A single tryptophan, the only one in the chain, sat on a helix of the target, a response regulator from the Bacteroidota/Chlorobiota group. Its large ring offered a binder both a flat hydrophobic face and an NH group able to donate a hydrogen bond.

The target sequence: MNYEKKILLVDDDIDILEQNRILFESEGFEVAIAETSNDGYEKFLEFKPACAVIDLMMEEYDSGFVLAHKIKKHPMGKKIPVYIVTAVASQTGMQFESMTPEEQEWINADDVLNKPVVLEEIISRISDFYEKQTS

The starting binder, a nanobody of 121 residues: QVQLQESGGGLVQAGGSLRLSCAASGRTSRIILTGWFRQAPGKEREFVAAIILRSGLTNYADSVKGRFTISRDNAKNTVYLQMNSLKPEDTAVYYCAAIIGTGGDEIEAYWGQGTQVTVSS

A model of the two together, with the target as the first chain:
Amino acid sequence: MNYEKKILLVDDDIDILEQNRILFESEGFEVAIAETSNDGYEKFLEFKPACAVIDLMMEEYDSGFVLAHKIKKHPMGKKIPVYIVTAVASQTGMQFESMTPEEQEWINADDVLNKPVVLEEIISRISDFYEKQTS
Amino acid sequence: QVQLQESGGGLVQAGGSLRLSCAASGRTSRIILTGWFRQAPGKEREFVAAIILRSGLTNYADSVKGRFTISRDNAKNTVYLQMNSLKPEDTAVYYCAAIIGTGGDEIEAYWGQGTQVTVSS
């Protein structure tokens, strides 16, 4: 394991934040929480997390994308995994296709994940991210 | 439902320029971001550029930074990709894509049909 267990959780639902904080703390993570995009960015700068998990829609419908964009543009943020969490609805239409993980790259996040947050999945993705950096 | 129509592709010599357009119709008020992808024969589809429509924040693939510019005209529901200093490796089918919010924190993705860009050496 070649990363500090420090995670930033950003979600406007404080009950979900506290629930997820407890889960990650049980796995040895130090956890910072934020309820808005702006507070999330301030916490990112202060806490210097090894990973960020961001709810998509908070105070604005684009809040998660804006926060992920700001983090990934920062030199520290380029070096950490940033995940956006949302419910993704598939829709059949003439011009509509399901997004693949590779196509999600344009969202300026390291992945877009479905709710609910699955602790083991997040930890596995963090490990994979940091292993790619040392290869 | 959102429909996307690309235009502006074609054949151009290396060093030249093209401007792609992506016109959106339907429920366009829910579009969060619009972007461009490209796919060359035998290769995976790759990200080119994206813009968050409300904020105007942009992101670019490293391979196109400084040569391509994404922009928006929200009044026309249209996103543009200005491609300058084109290289043969820019040859691909270019796809416009949009992410829309459908309520709560759900999103959907819509794709255009693609437009061919061919850069001759």

Each candidate was made by editing the incumbent, meaning the best design up to that point. None of the structures or binding effects described here was measured; all were predicted by computation.

The first candidate carried T58N, in the binder's CDR2, and scored about level with the starting design. Threonine and asparagine are both small and polar, and with neither could the nanobody be placed reliably on the target, so there were no contacts to compare. The starting design remained the incumbent.

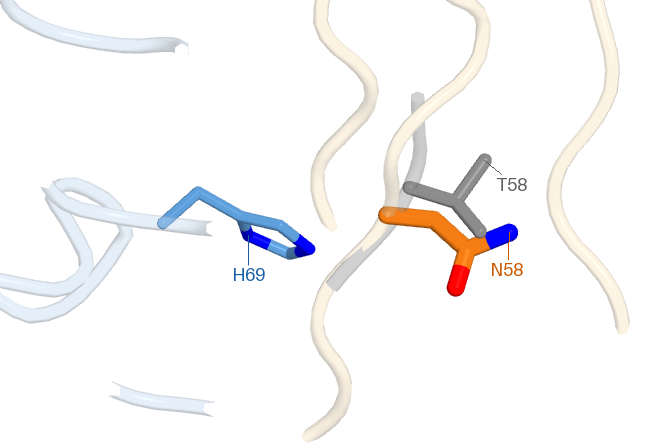
The T58N edit with target H69; in the close-ups, the old side chain is gray, the new one orange and the target's residues blue. Only one of the repeated predictions is pictured each time, with dashes for its possible hydrogen bonds; a bond that most other predictions lack is treated as absent in the text.

G101L, in CDR3, outperformed the starting design in silico and became the incumbent. The nanobody now had a well-defined position on the target, with its new leucine against target M57 and Y61. Glycine has no side chain to offer those residues, so leucine probably supplied a hydrophobic foothold, and it may also have made the loop less floppy.

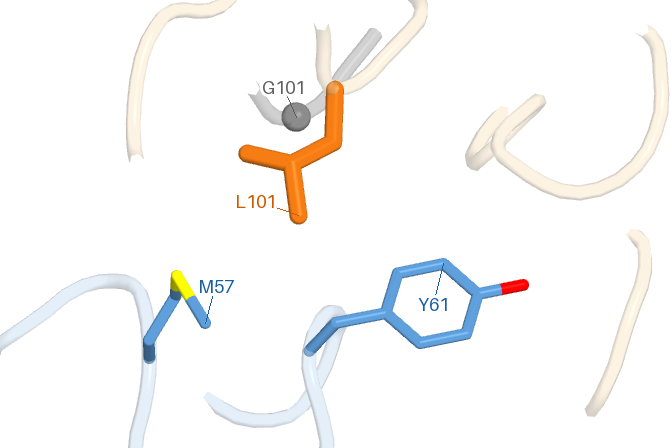
G101L, shown with target M57 and Y61.

R54Y, in CDR2, scored below the new incumbent. The binder's arginine had lain against target E60 and D62, forming a salt bridge with D62. Tyrosine brought no positive charge to this acidic loop, a likely reason that the candidate no longer docked convincingly.

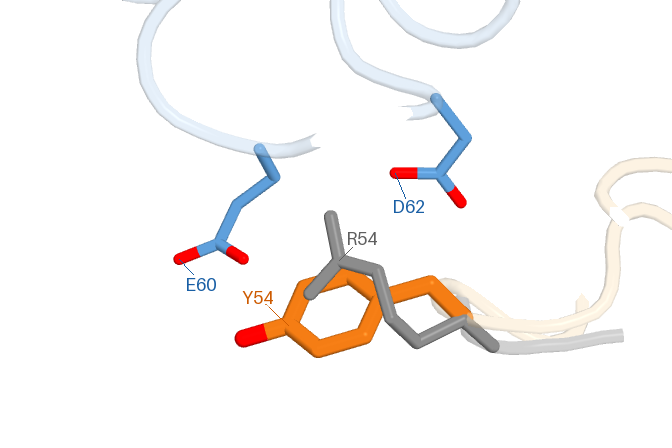
R54Y beside target E60 and D62.

The CDR1 edit L33W was expected to hurt badly. Leucine had touched target F65 and W106, the lone tryptophan, whereas the edited binder had no dependable placement. Aromatic rings often pack well together, but the space beside these two may have been too small for another double ring.

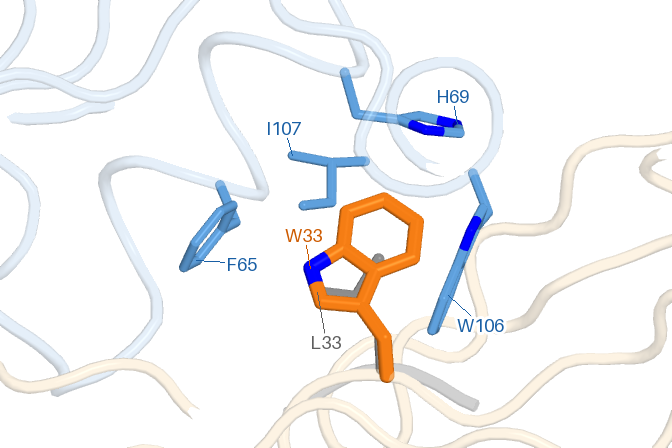
L33W with target F65, H69, W106 and I107.

A97W, at the base of CDR3, scored far below the incumbent. Alanine had reached target W106 with only a methyl group, which suggested that the two proteins approached very closely here. Tryptophan left the binding mode uncertain, plausibly because it needed the room that the target's ring occupied.

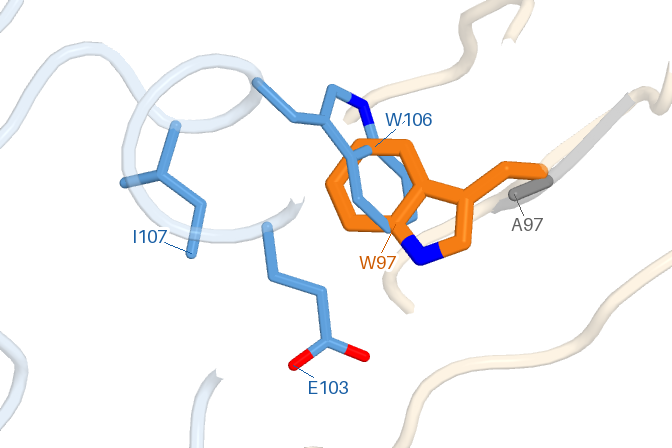
A97W laid onto the earlier design's pose, with target E103, W106 and I107.

The double edit I32E/L101R underperformed in silico, and no trustworthy complex emerged. In the incumbent, binder I32 had rested on target Y61, D62 and F65, and binder L101 on target M57 and Y61. Both edits put charge where a hydrophobic side chain had been, and the glutamate may also have been repelled by D62. Because they arrived together, neither could be blamed alone.

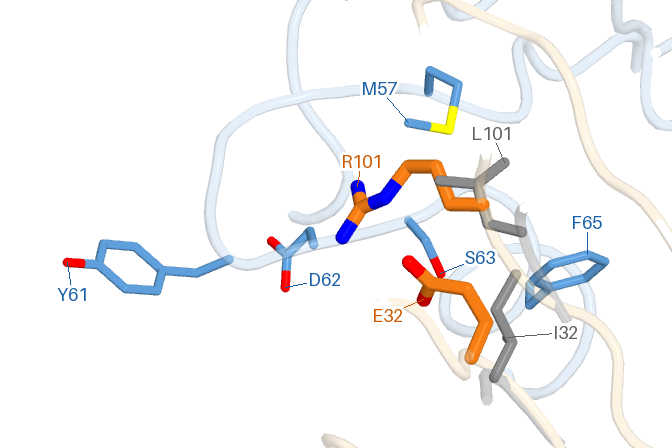
I32E/L101R with target M57, Y61, D62 and F65.

With I99Y in CDR3, the nanobody was expected to be a much weaker binder. The isoleucine had nestled among target F96, W106 and I107, a thoroughly hydrophobic group. Tyrosine is longer, has a rigid ring and ends in a hydroxyl that is costly to bury without a partner. Any of these could explain why the candidate found no clear position on the target.

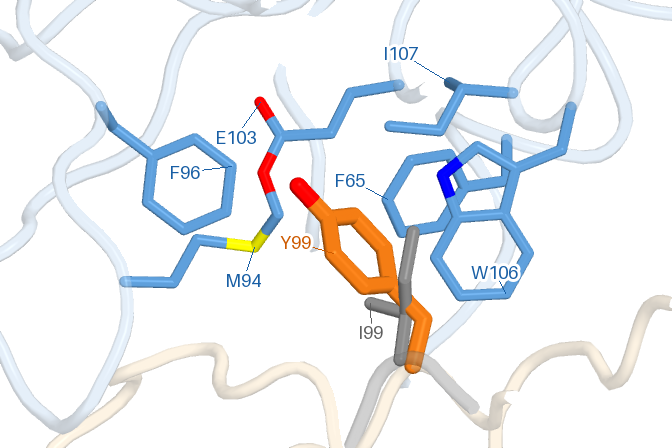
I99Y among target F65, M94, F96, W106 and I107.

The binder edit I107V, also in CDR3, scored below the incumbent. Isoleucine had contacted target F96, and with valine the docking became unreliable. The two side chains differ by just one carbon, so the result hinted that this contact depended on isoleucine's full reach.

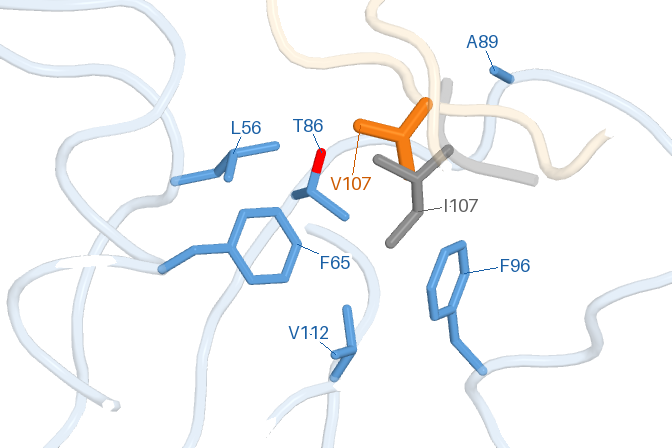
Binder I107V with target L56, T86, A89 and F96.

D105F was expected to hurt. The binder's aspartate had leaned on target M57 and made a hydrogen bond, involving backbone, with target T86. Phenylalanine might seem a natural neighbor for methionine, but the candidate could not be positioned with confidence. Perhaps this part of CDR3 relied on the carboxylate or had no room for a ring.

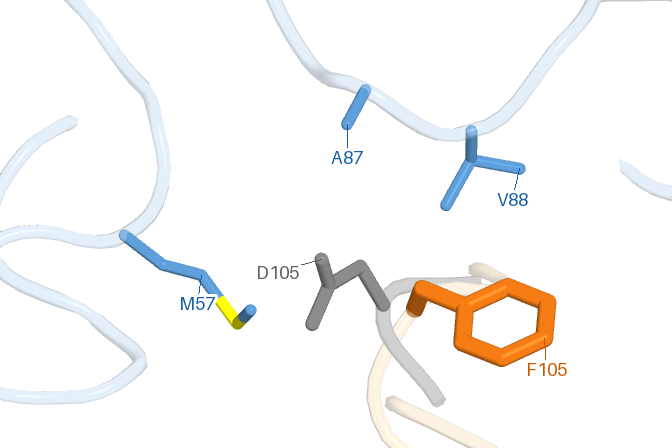
D105F with target M57, A87 and V88.

Back in CDR2, L57G underperformed the incumbent in silico. Leucine had lain against target H69, while the glycine version had no settled binding mode. Removing the side chain took away that packing surface and may have loosened the backbone as well.

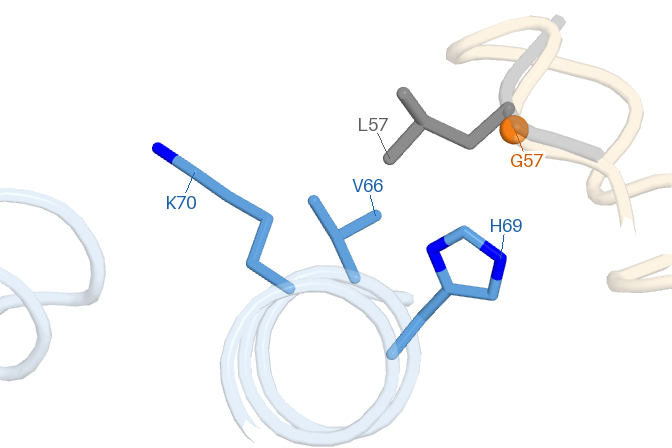
L57G with target V66, H69 and K70.

I52K/L57G scored far below the incumbent, again without a reliable complex. Besides giving up the leucine that met target H69, it replaced an isoleucine that had touched target F65, V66 and H69. Since L57G alone had cost less, the lysine probably added damage of its own by bringing a charge onto a largely hydrophobic helix face.

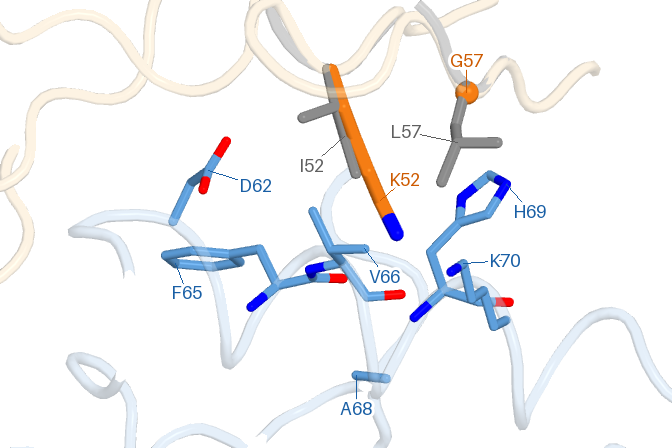
I52K/L57G laid onto the earlier design's pose, with target D62, F65, V66 and H69.

G104N/E106V, in CDR3, was expected to help, and the pair joined G101L in a new incumbent. Binder G104 had made no consistent contact, and the asparagine only grazed target A87. At binder position 106, glutamate had touched target V88, whereas valine reached both V88 and A89. Elsewhere, binder A109 picked up target M94 and binder D105 let go of target M57. A nonpolar valine seemed the better match for this nonpolar stretch of loop, but neither edit was tried alone, so the credit stayed with the pair.

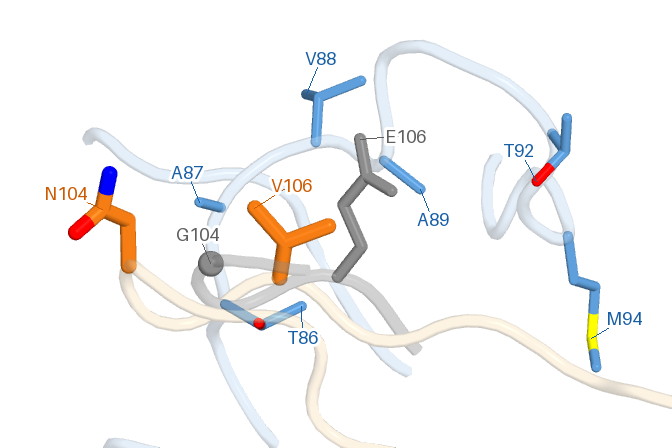
G104N/E106V with target T86, A87, V88 and A89.

E108Y gave what was expected to be a weaker binder. The binder's glutamate had sat against target G93, while the tyrosine merely brushed target F96. Binder D105 regained target M57 but lost a main-chain hydrogen bond with target A87. The ring apparently shifted CDR3 without finding enough packing to compensate.

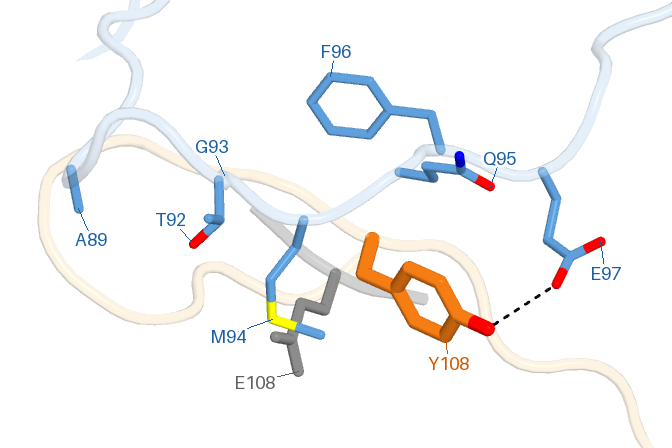
E108Y with target G93, M94 and F96.

L33H scored far above the incumbent and took its place. Histidine kept the leucine's contacts with target F65 and W106 and added a hydrogen bond to W106. Its compact, polar ring seemed to fit where tryptophan had been too bulky, while offering a hydrogen-bond partner that leucine could not.

The changes spread beyond CDR1. Binder R45 gained a salt bridge with target E103, binder R54 gained one with target E60, and binder I52 exchanged target H69 for D62. Binder D105 lost its hydrogen bond with target T86 but also escaped the nearby negative charge of target D55. Some of the benefit may have come from this wider resettling.

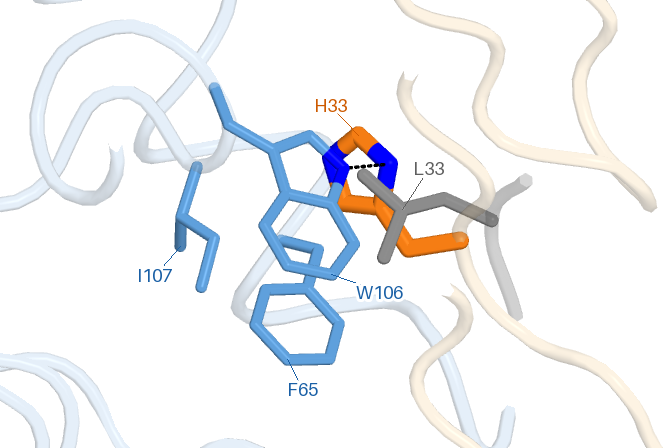
L33H with target F65, W106 and I107.

I52L underperformed the histidine-bearing incumbent in silico. Leucine held on to target F65 and V66 but dropped the isoleucine's contact with D62, and the salt bridge from binder R54 to target E60 disappeared. Binder D105 recovered its hydrogen bond with target T86, evidently too little to compensate. As the two side chains are isomers, the difference probably lay in shape, with isoleucine branching closer to the backbone.

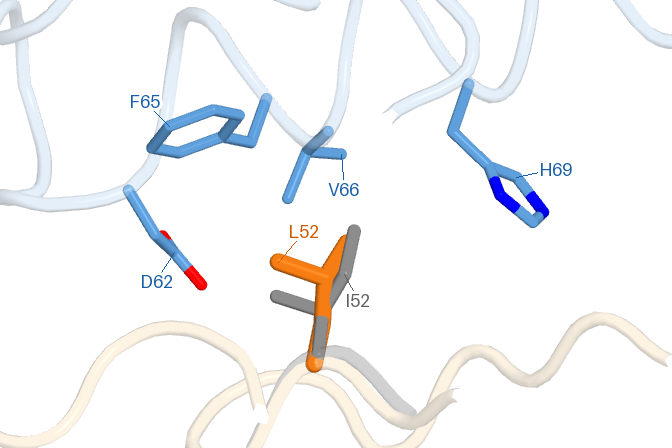
I52L with target D62, F65, V66 and H69.

S55G, in CDR2, was expected to hurt a great deal. Serine had only skimmed target D62 and V66, and glycine made a backbone hydrogen bond with D62. Binder I52 also gained target H69, and binder A109 a backbone hydrogen bond with target T92. Against that, binder I32 lost target D62, and binder R45 lost its salt bridges with target E102 and E103. The local contacts did not explain so large a drop, though a more flexible CDR2 may have let the whole nanobody shift.

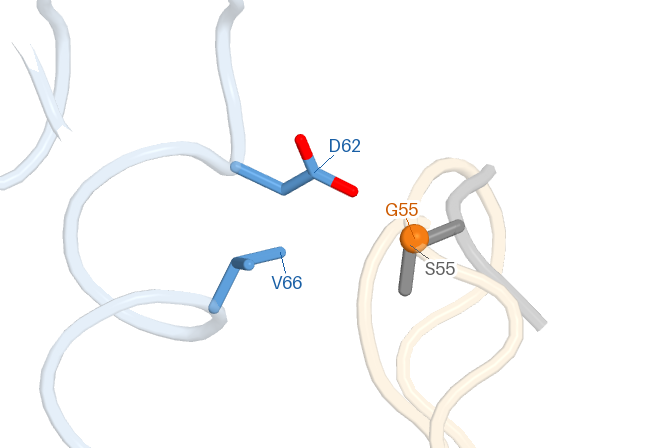
S55G with target D62 and V66.

D105N scored far below the incumbent. The binder's aspartate was by then back against target M57, and asparagine kept that contact. The differences lay elsewhere: binder I99 traded target F96 for M94, binder R45 lost its salt bridge with target E103, and binder I107 lost its main-chain hydrogen bond with target V88. Together with D105F, this suggested that the carboxylate helped hold CDR3 in shape, though the contacts did not show how.

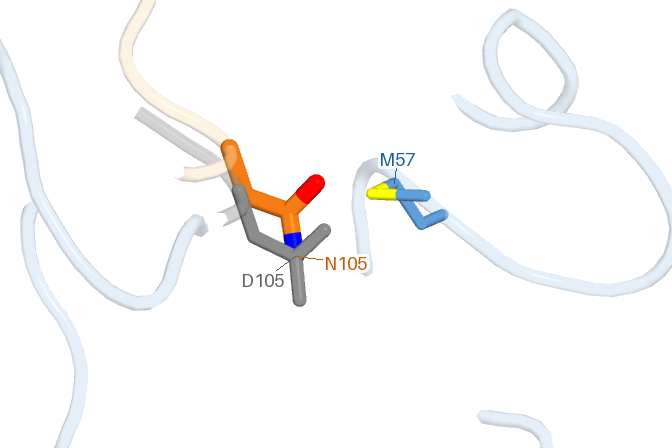
D105N beside target M57.

With S55Q, the candidate was expected to be a weaker binder than the incumbent. Glutamine made fuller contact with target V66 than serine had, but gave up the light touch on D62. Binder N59 came to rest against target K73, while binder R54 lost its salt bridge with target E60. Like glycine, the longer side chain may have disturbed an arrangement that serine left intact.

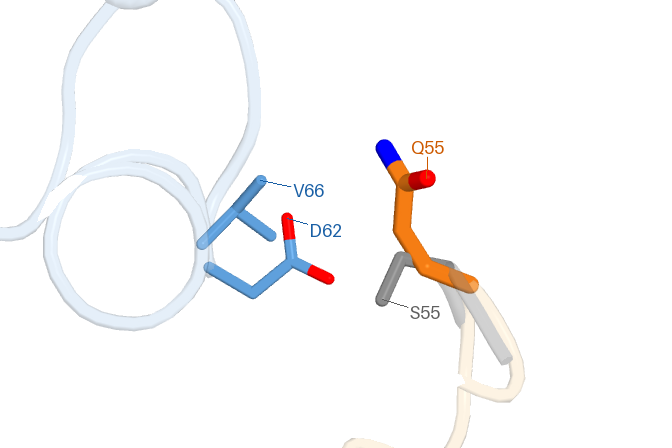
S55Q with target D62 and V66.

The best design overall was therefore L33H/G101L/G104N/E106V, which scored far above the starting nanobody and had a confidently predicted interface.

Its sequence: QVQLQESGGGLVQAGGSLRLSCAASGRTSRIIHTGWFRQAPGKEREFVAAIILRSGLTNYADSVKGRFTISRDNAKNTVYLQMNSLKPEDTAVYYCAAIILTGNDVIEAYWGQGTQVTVSS

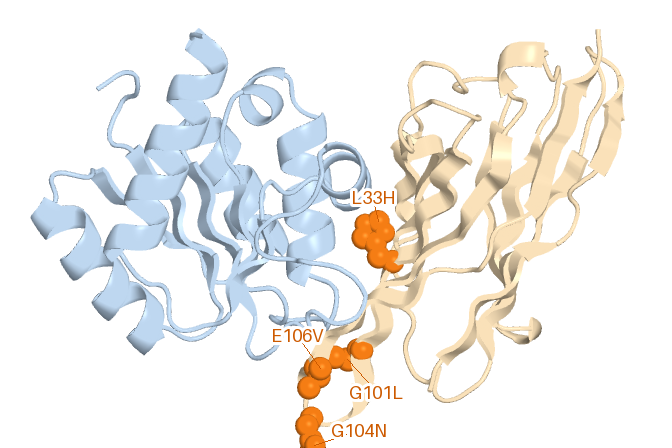
The whole final complex, with the target in pale blue, the binder in pale orange and the side chains of L33H/G101L/G104N/E106V as orange spheres.

What the predictions favored against this target was, above all, a close fit around its W106 and F65. Binder H33 touched both and hydrogen-bonded to the tryptophan, which was also surrounded by the binder's tiny A97, aliphatic I99 and framework aromatics F37 and F47. Hydrophobic side chains of moderate size carried much of the rest: binder I32 and L101 at target Y61, binder I52 and L57 along the helix bearing target V66, and binder I107 at target F96, with its main chain bonded to target V88 and S90. Binder V106, on target V88, was favored in combination with N104.

Charge was favored where the target could answer it, with binder R54 facing target E60 and D62, and binder R45, which was never edited, facing target E102 and E103. The predictions also preferred keeping the binder's S55 and D105, despite their modest direct contacts. They argued against large aromatics at binder positions 33, 97, 99 and 108, against shortening 57 or 107, and against reshaping 52 or removing the charge at 54. More tentatively, since those edits came in pairs, they argued against putting charged side chains in place of the hydrophobic ones at 32, 52 and 101.